Biochemist: The target is a DUF4878 domain-containing protein: MKHLVICSLVLLFISCSQTKNLSPAETATIVAKSFFTKDEPVLKKHTTAEGYSSLITVQNMMPDSDKVIEVEILDEAIDKEIAWVKYKTTYDGKPGVFKLVKDNGQWMVTSKGPRERGPF

The starting nanobody, numbered sequentially along its chain, is: ELQLVESGGGLVQAGGSLTVSCAASGRTSDIYLMGWSRQAPGKERELVAVIRGPGSTNYADTVKGRFTISRDNAKNTLYLQMNSLKPEDTAMYYCAAQLERDLNYIYWGQGTQVTVSG

Structure prediction before any mutation:
Amino acid sequence: MKHLVICSLVLLFISCSQTKNLSPAETATIVAKSFFTKDEPVLKKHTTAEGYSSLITVQNMMPDSDKVIEVEILDEAIDKEIAWVKYKTTYDGKPGVFKLVKDNGQWMVTSKGPRERGPF
Amino acid sequence: ELQLVESGGGLVQAGGSLTVSCAASGRTSDIYLMGWSRQAPGKERELVAVIRGPGSTNYADTVKGRFTISRDNAKNTLYLQMNSLKPEDTAMYYCAAQLERDLNYIYWGQGTQVTVSG
Repeated sequence: MKHLVICSLVLLFISCSQTKNLSPAETATIVAKSFFTKDEPVLKKHTTAEGYSSLITVQNMMPDSDKVIEVEILDEAIDKEIAWVKYKTTYDGKPGVFKLVKDNGQWMVTSKGPRERGPF
Repeated sequence: ELQLVESGGGLVQAGGSLTVSCAASGRTSDIYLMGWSRQAPGKERELVAVIRGPGSTNYADTVKGRFTISRDNAKNTLYLQMNSLKPEDTAMYYCAAQLERDLNYIYWGQGTQVTVSG
């Protein structure tokens, strides 16, 4: 009986760790870094299917960089299950904006329309 | 809104040359990069060439040395000059553009068909 209780507690801790939610800003940092370093498994993990498809297409159009990629979060806005994050990276120093949605309790970068700029 | 319109596609014999064009209108001052992709029947869309400001071009290995991408900023027109054309270059050719602030969105044209016979 003690061993079954211990195994149940370990499984609960593992499940809780796996379901820990990153903030929209933390998610955006991971997505921006993985995008510019071409880390496709990490990129896919933090994007919706639509977001991944859009970003991977853009990534294939961009030259590689020898720079160390650092991400700076410039602004974050959260409204219920939608979030917007403004960021820049050392790739080119130009600001970008991600739209995020909450999918199964996780913030995920998703596609945005050509006229969607967020609240910034 | 940025709009892209391709033209200049057509039928050409193997070994021949063709230039396709892409007229950009709207938010053209915000363009970060432009490029050409192509999609052959039954295949995935593939990148052909990209231009990023003056003197910054990249090509797919399959077209390197045969194709030249260029951009006339005064006319807001992107070009792809295709030389030594092969039957495997047959595809719908799409103009693409990315704006500086829209990294997760590509603007696409409707495409222009290039058919290489022989």

Structural biologist: Every structure, gain, loss and tie here is a computational estimate rather than a measurement.

Biochemist: Would you expect phenylalanine in place of the binder's Arg52, with methionine in place of Tyr105, to destabilise the complex?

Structural biologist: No, its stability likely stays about the same. The mutations remove a charge from CDR2 and a ring from CDR3, but neither design has a reliable pose from which to read contacts. The starting design remains the incumbent, our best so far.

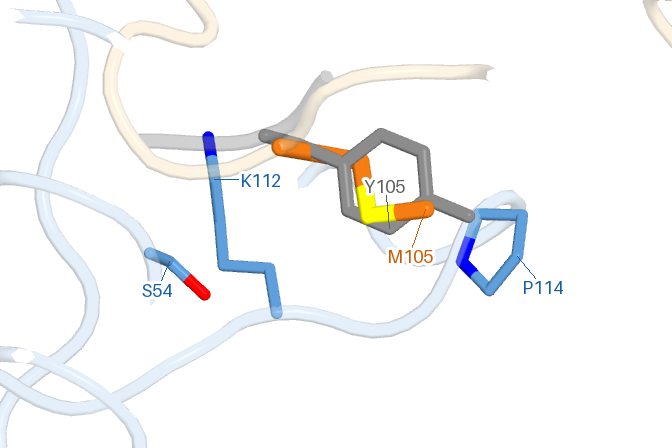
Methionine in place of Tyr105 near target Ser54, Lys112 and Pro114, with the old side chain gray, the new one orange and target residues blue. Only one of the repeated predictions is pictured each time, with dashes for its possible hydrogen bonds; only those that persist from model to model count as bonds in the text.

Biochemist: Can the mutant with tyrosine in place of Asp102 out-bind the incumbent?

Structural biologist: No, it is predicted to tie. Trading an acid for an aromatic ring in CDR3 leaves the binding geometry unsettled, so Asp102 stays.

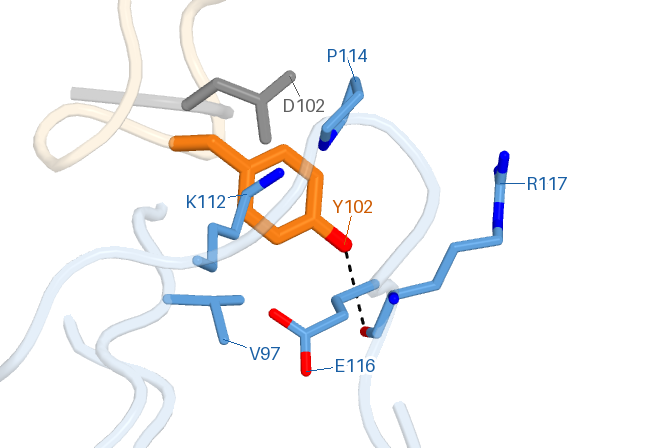
Tyrosine in place of Asp102, with target Lys112, Pro114 and Arg117.

Biochemist: Is the interaction likely to be reinforced by phenylalanine in place of Leu103?

Structural biologist: No, it is likely left as is. This CDR3 side chain grows and stays hydrophobic, but the binder still has no dependable placement. The incumbent keeps its leucine.

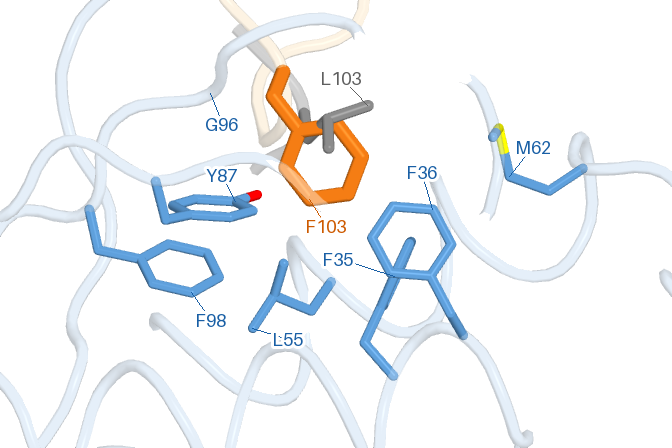
Phenylalanine in place of Leu103, with target Phe35, Phe36, Tyr87 and Phe98.

Biochemist: In your view, is histidine in place of Tyr32 a gain or a loss for binding?

Structural biologist: Seemingly neither; the prediction is a wash. The pose is uncertain with either ring at this CDR1 position, and the mutation is dropped.

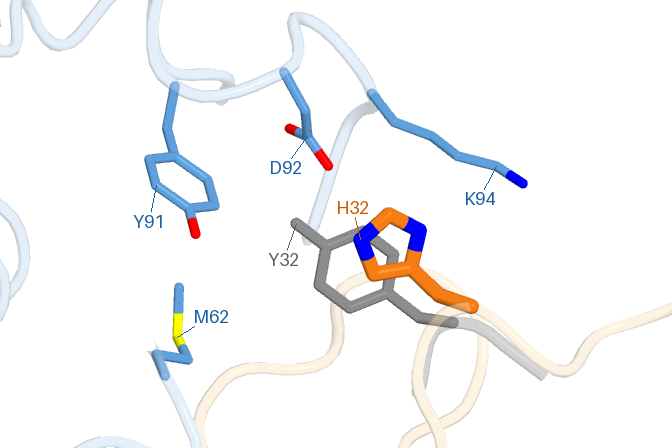
Histidine in place of Tyr32, with target Met62, Tyr91 and Asp92.

Biochemist: True or false: valine in place of Leu33 would boost affinity.

Structural biologist: False; predicted affinity stays level. Shortening this CDR1 side chain by one carbon yields no trustworthy pose, so the incumbent is unchanged.

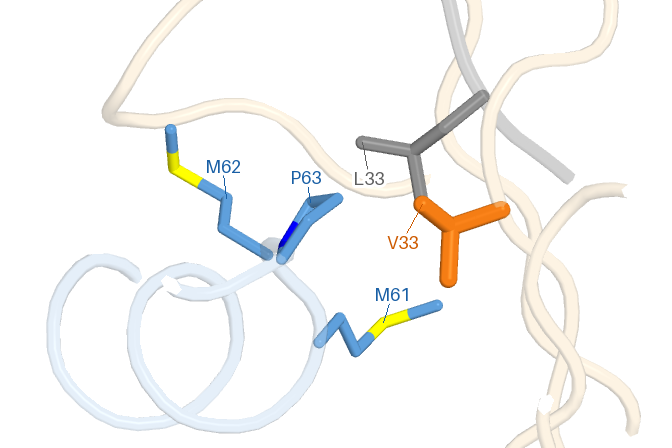
Valine in place of Leu33, with target Met61, Met62 and Pro63.

Biochemist: Would you expect glutamate in place of Val50, with valine in place of Ile106, to destabilise the complex?

Structural biologist: Yes, it is likely destabilised. Adding a charge to CDR2 or trimming CDR3 could cost hydrophobic packing, but neither design offers a clear pose, and the two effects cannot be separated. Both mutations are discarded.

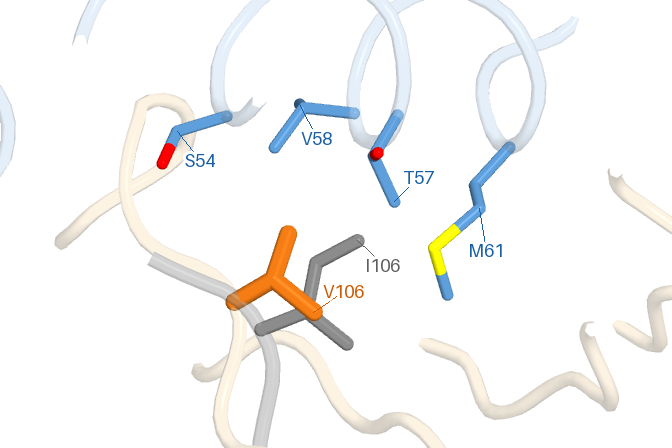
Valine in place of Ile106, with target Thr57, Val58 and Met61.

Biochemist: Can the mutant with glycine in place of Arg101 out-bind the incumbent?

Structural biologist: Yes, it is predicted to, and it becomes the incumbent. A credible pose now appears, with the backbone of Gly101 in CDR3 hydrogen-bonding to target Tyr87 and Asp92. Glycine has no side chain to accommodate and allows unusual backbone angles, either of which may let the loop approach those polar groups.

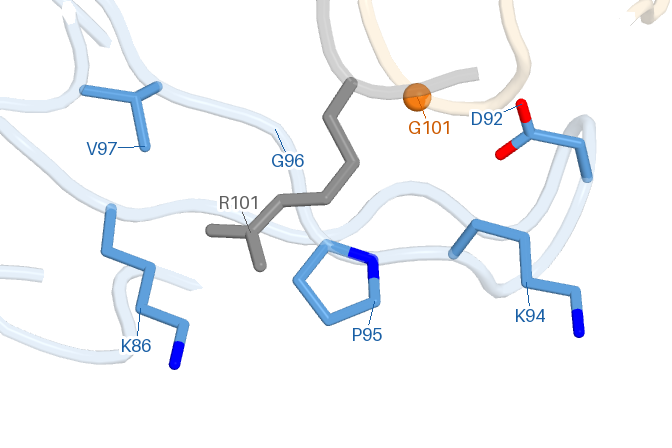
Glycine in place of Arg101, with target Asp92, Lys94, Pro95 and Gly96.

Biochemist: Is the interaction likely to be reinforced by valine in place of Leu33 together with tryptophan in place of Arg52?

Structural biologist: Yes, it is modelled as reinforced, and both mutations carry forward. In CDR2, Arg52 only grazes target Pro63, whereas tryptophan rests against it; a broad aromatic face suits a proline ring. In CDR1, Leu33 contacts target Met61 and Met62, while valine keeps only Met61.

Elsewhere, binder Gln98 picks up target Met62, and binder Tyr32 exchanges target Asp92 for Pro63. There are apparent costs: binder Glu1 loses its salt bridge to target Arg115, binder Asn104 loses its hydrogen bond to the target's Thr110 backbone, and binder Arg27 approaches the similarly charged target Arg117. Valine's earlier tie comes from a design with no settled pose, so tryptophan cannot take sole credit.

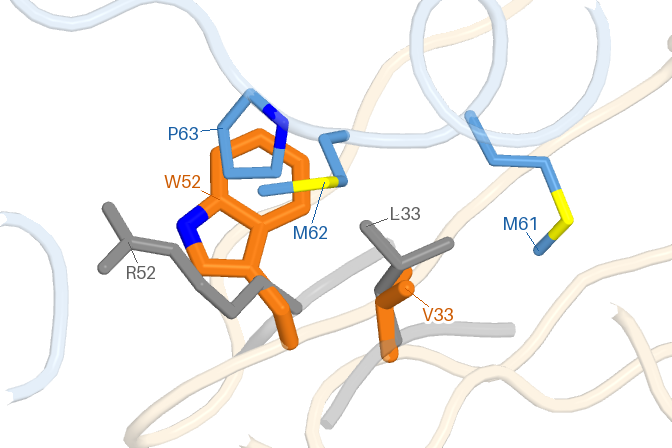
Valine in place of Leu33 and tryptophan in place of Arg52, with target Met61, Met62 and Pro63.

Biochemist: Would you call aspartate in place of Asn104 a gain or a loss?

Structural biologist: Seemingly a loss in computed binding, so Asn104 stays. Both CDR3 residues lie against target Leu55 and Phe98, and aspartate turns a packing contact with target Lys112 into a salt bridge. Binder Asp102 loses its own bridge to that lysine, though binder Glu100 gains one to target Lys94 and binder Arg27 separates from target Arg117. Perhaps holding a charge beside hydrophobic residues costs more than these changes repay.

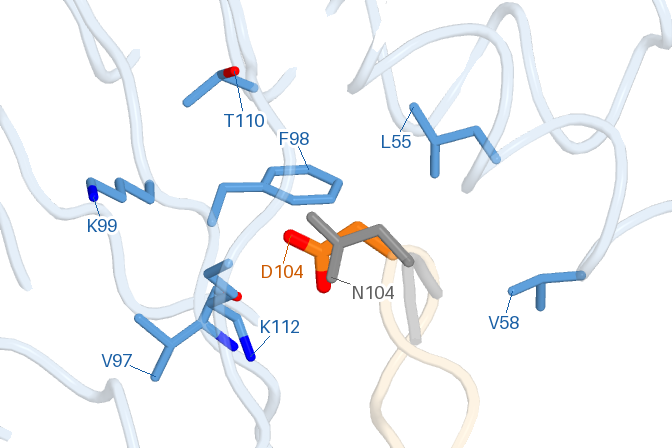
Aspartate in place of Asn104, with target Leu55, Phe98, Thr110 and Lys112.

Biochemist: True or false: glutamate in place of Asp102 would boost affinity.

Structural biologist: True, predicted affinity rises sharply, and this mutant is the new incumbent. Asp102 forms a salt bridge with target Lys112, while glutamate, one carbon longer, merely brushes target Val58, Tyr87 and Lys112. Glu1 in the binder's framework regains its bridge to target Arg115, but the contacts do not readily explain so large a gain.

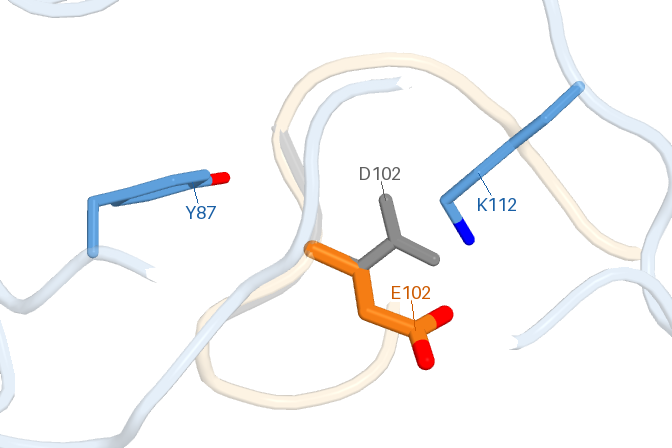
Glutamate in place of Asp102, with target Tyr87 and Lys112.

Biochemist: Would you expect asparagine in place of Tyr105 to destabilise the complex?

Structural biologist: Yes, it is likely to be severely destabilised, so tyrosine is retained. Its ring in CDR3 leans on target Pro114, and with asparagine the binder can no longer be placed reliably. A small polar amide probably cannot replace that packing surface. The earlier tie involving methionine says little, since that incumbent has no defined pose to lose.

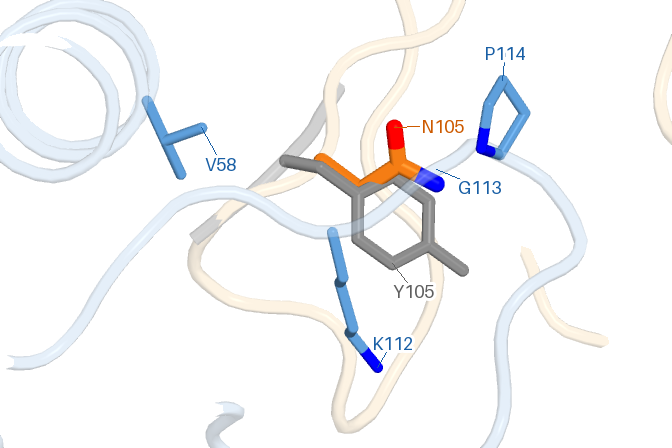
Asparagine in place of Tyr105, with target Lys112, Gly113 and Pro114.

Biochemist: Can the mutant with asparagine in place of Gly101 out-bind the incumbent?

Structural biologist: No, it is predicted to fall far short. Glycine's backbone bonds to target Tyr87 and Asp92, whereas the mutant lacks a convincing pose. Both arginine and asparagine fare worse here, suggesting that the loop needs glycine's small size or conformational freedom. Gly101 stays.

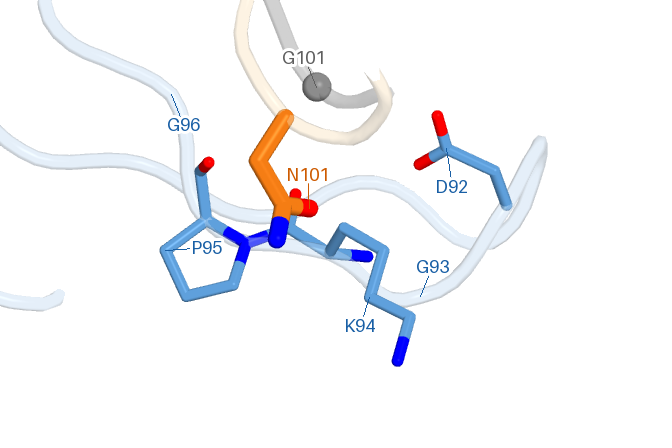
Asparagine in place of Gly101, overlaid on the incumbent's pose, with target Asp92, Gly93 and Lys94.

Biochemist: Is the interaction likely to be reinforced by alanine in place of Asn104?

Structural biologist: No, it is predicted to be badly undermined. In this incumbent, Asn104 contacts target Leu55, Phe98 and Lys112 and hydrogen-bonds to the backbone of target Thr110. Alanine keeps the first two contacts and bonds through its own backbone to target Ser111.

The pose also shifts. Binder Tyr32 leaves target Pro63 and Tyr91, and binder Val33 leaves target Met61, while binder Asn58 and Glu100 engage target Met61 and Lys94, respectively. Asparagine is kept; its side chain may hold the loop in position by donating a hydrogen bond, which neither alanine's nor aspartate's can do.

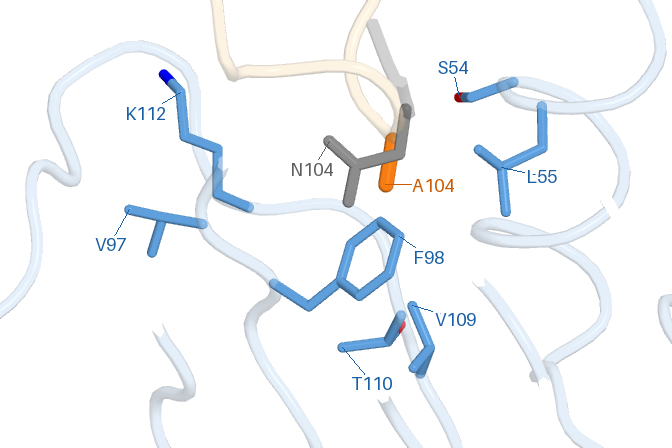
Alanine in place of Asn104, with target Leu55, Phe98, Thr110 and Lys112.

Biochemist: Do you see phenylalanine in place of the binder's Gln98 as a gain or a loss?

Structural biologist: Seemingly a large loss in modelled binding, so glutamine remains. This CDR3 residue sits against target Val58 and Met62, and phenylalanine adds Met61. However, binder Gly101 gives up its bonds to target Tyr87 and Asp92 for one to the backbone of target Val97. Binder Tyr32 also switches from target Pro63 to Met62, and binder Glu100 gains a salt bridge to target Lys94. The bulky ring may suit the hydrophobic patch locally while displacing the rest of the loop.

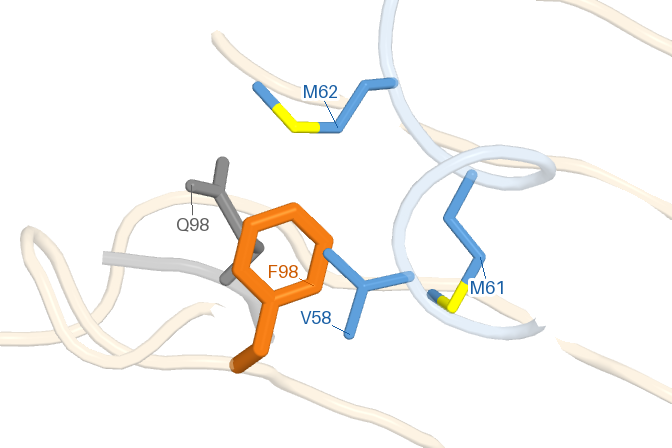
Phenylalanine in place of Gln98, with target Val58, Met61 and Met62.

Biochemist: True or false: asparagine in place of Tyr32 would boost affinity.

Structural biologist: True, expected affinity goes up, and the mutant takes over as incumbent. Tyrosine in CDR1 contacts target Pro63 and Tyr91 and hydrogen-bonds to the latter, while asparagine only skims target Met62 and Tyr91. Reduced contact does not explain the gain, though a smaller residue might let neighbouring loops settle more comfortably.

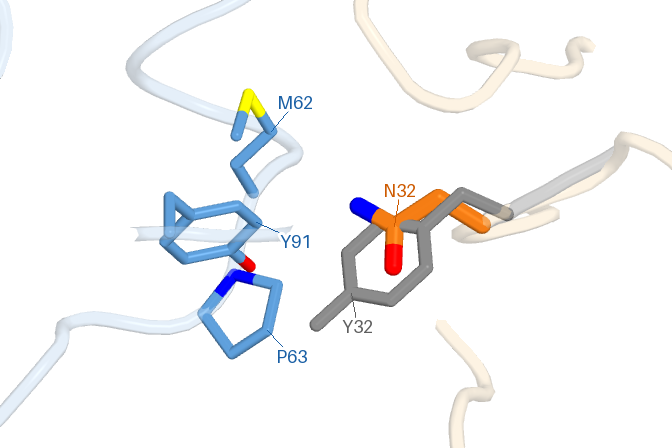
Asparagine in place of Tyr32, with target Met62, Pro63 and Tyr91.

Biochemist: Would you expect isoleucine in place of Glu100 to destabilise the complex?

Structural biologist: Yes, it is likely destabilised, and Glu100 stays. This CDR3 glutamate lies against target Lys94. Isoleucine keeps that contact and adds target Asp92, but a hydrophobic side chain is plausibly a poorer match for two charged neighbours. Binder Asn104 also loses its bond to target Thr110, although binder Glu102 gains a salt bridge to target Arg117.

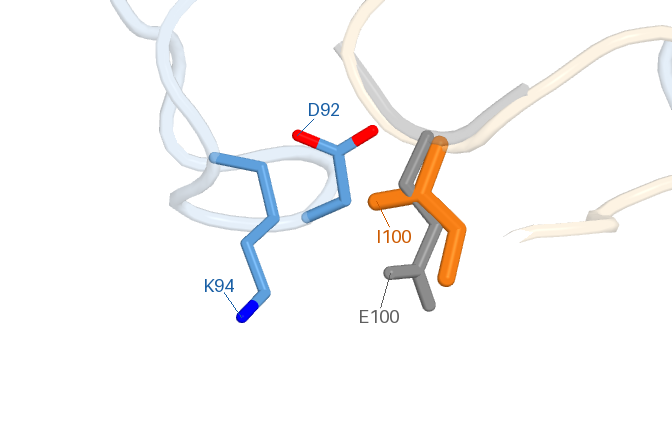
Isoleucine in place of Glu100, with target Asp92 and Lys94.

Biochemist: Which design comes out best overall?

Structural biologist: The one carrying Asn32, Val33, Trp52, Gly101 and Glu102. It has a confidently modelled interface and is predicted to bind far better than the starting design. Its sequence is: ELQLVESGGGLVQAGGSLTVSCAASGRTSDINVMGWSRQAPGKERELVAVIWGPGSTNYADTVKGRFTISRDNAKNTLYLQMNSLKPEDTAMYYCAAQLEGELNYIYWGQGTQVTVSG

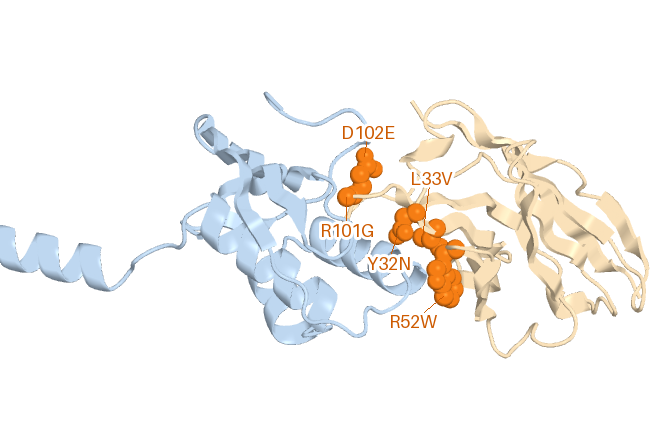
The whole final complex, with the target pale blue, the binder pale orange and side chains that differ from the start as orange spheres.

Biochemist: What does this target want from a binder?

Structural biologist: The predictions favor hydrophobic packing led by CDR3. Binder Leu103 nestles among target Phe35, Phe36, Met62, Tyr87 and Phe98, while binder Val33, Leu47, Val50, Ala96 and Ile106 surround target Met61. Aromatic rings meet the target's prolines: Trp52 on Pro63, and Tyr105 and Tyr107 on Pro114. Several of these roles rest on the modelled structure alone.

Polar contacts appear to position the loop. The predictions favor glycine at binder position 101, bonding to target Tyr87 and Asp92, and asparagine at 104, bonding to target Thr110. They also prefer glutamate at 100 and 102 and the small amide at 32, for less clear reasons.

In the binder, they argue against a side chain at 101, a bulky ring at 98, a hydrophobic residue at 100, an acid or alanine at 104, and a small polar residue at 105. An extra salt bridge or packing contact is no assurance of better predicted binding, especially when CDR3 gives up its existing hydrogen bonds in exchange.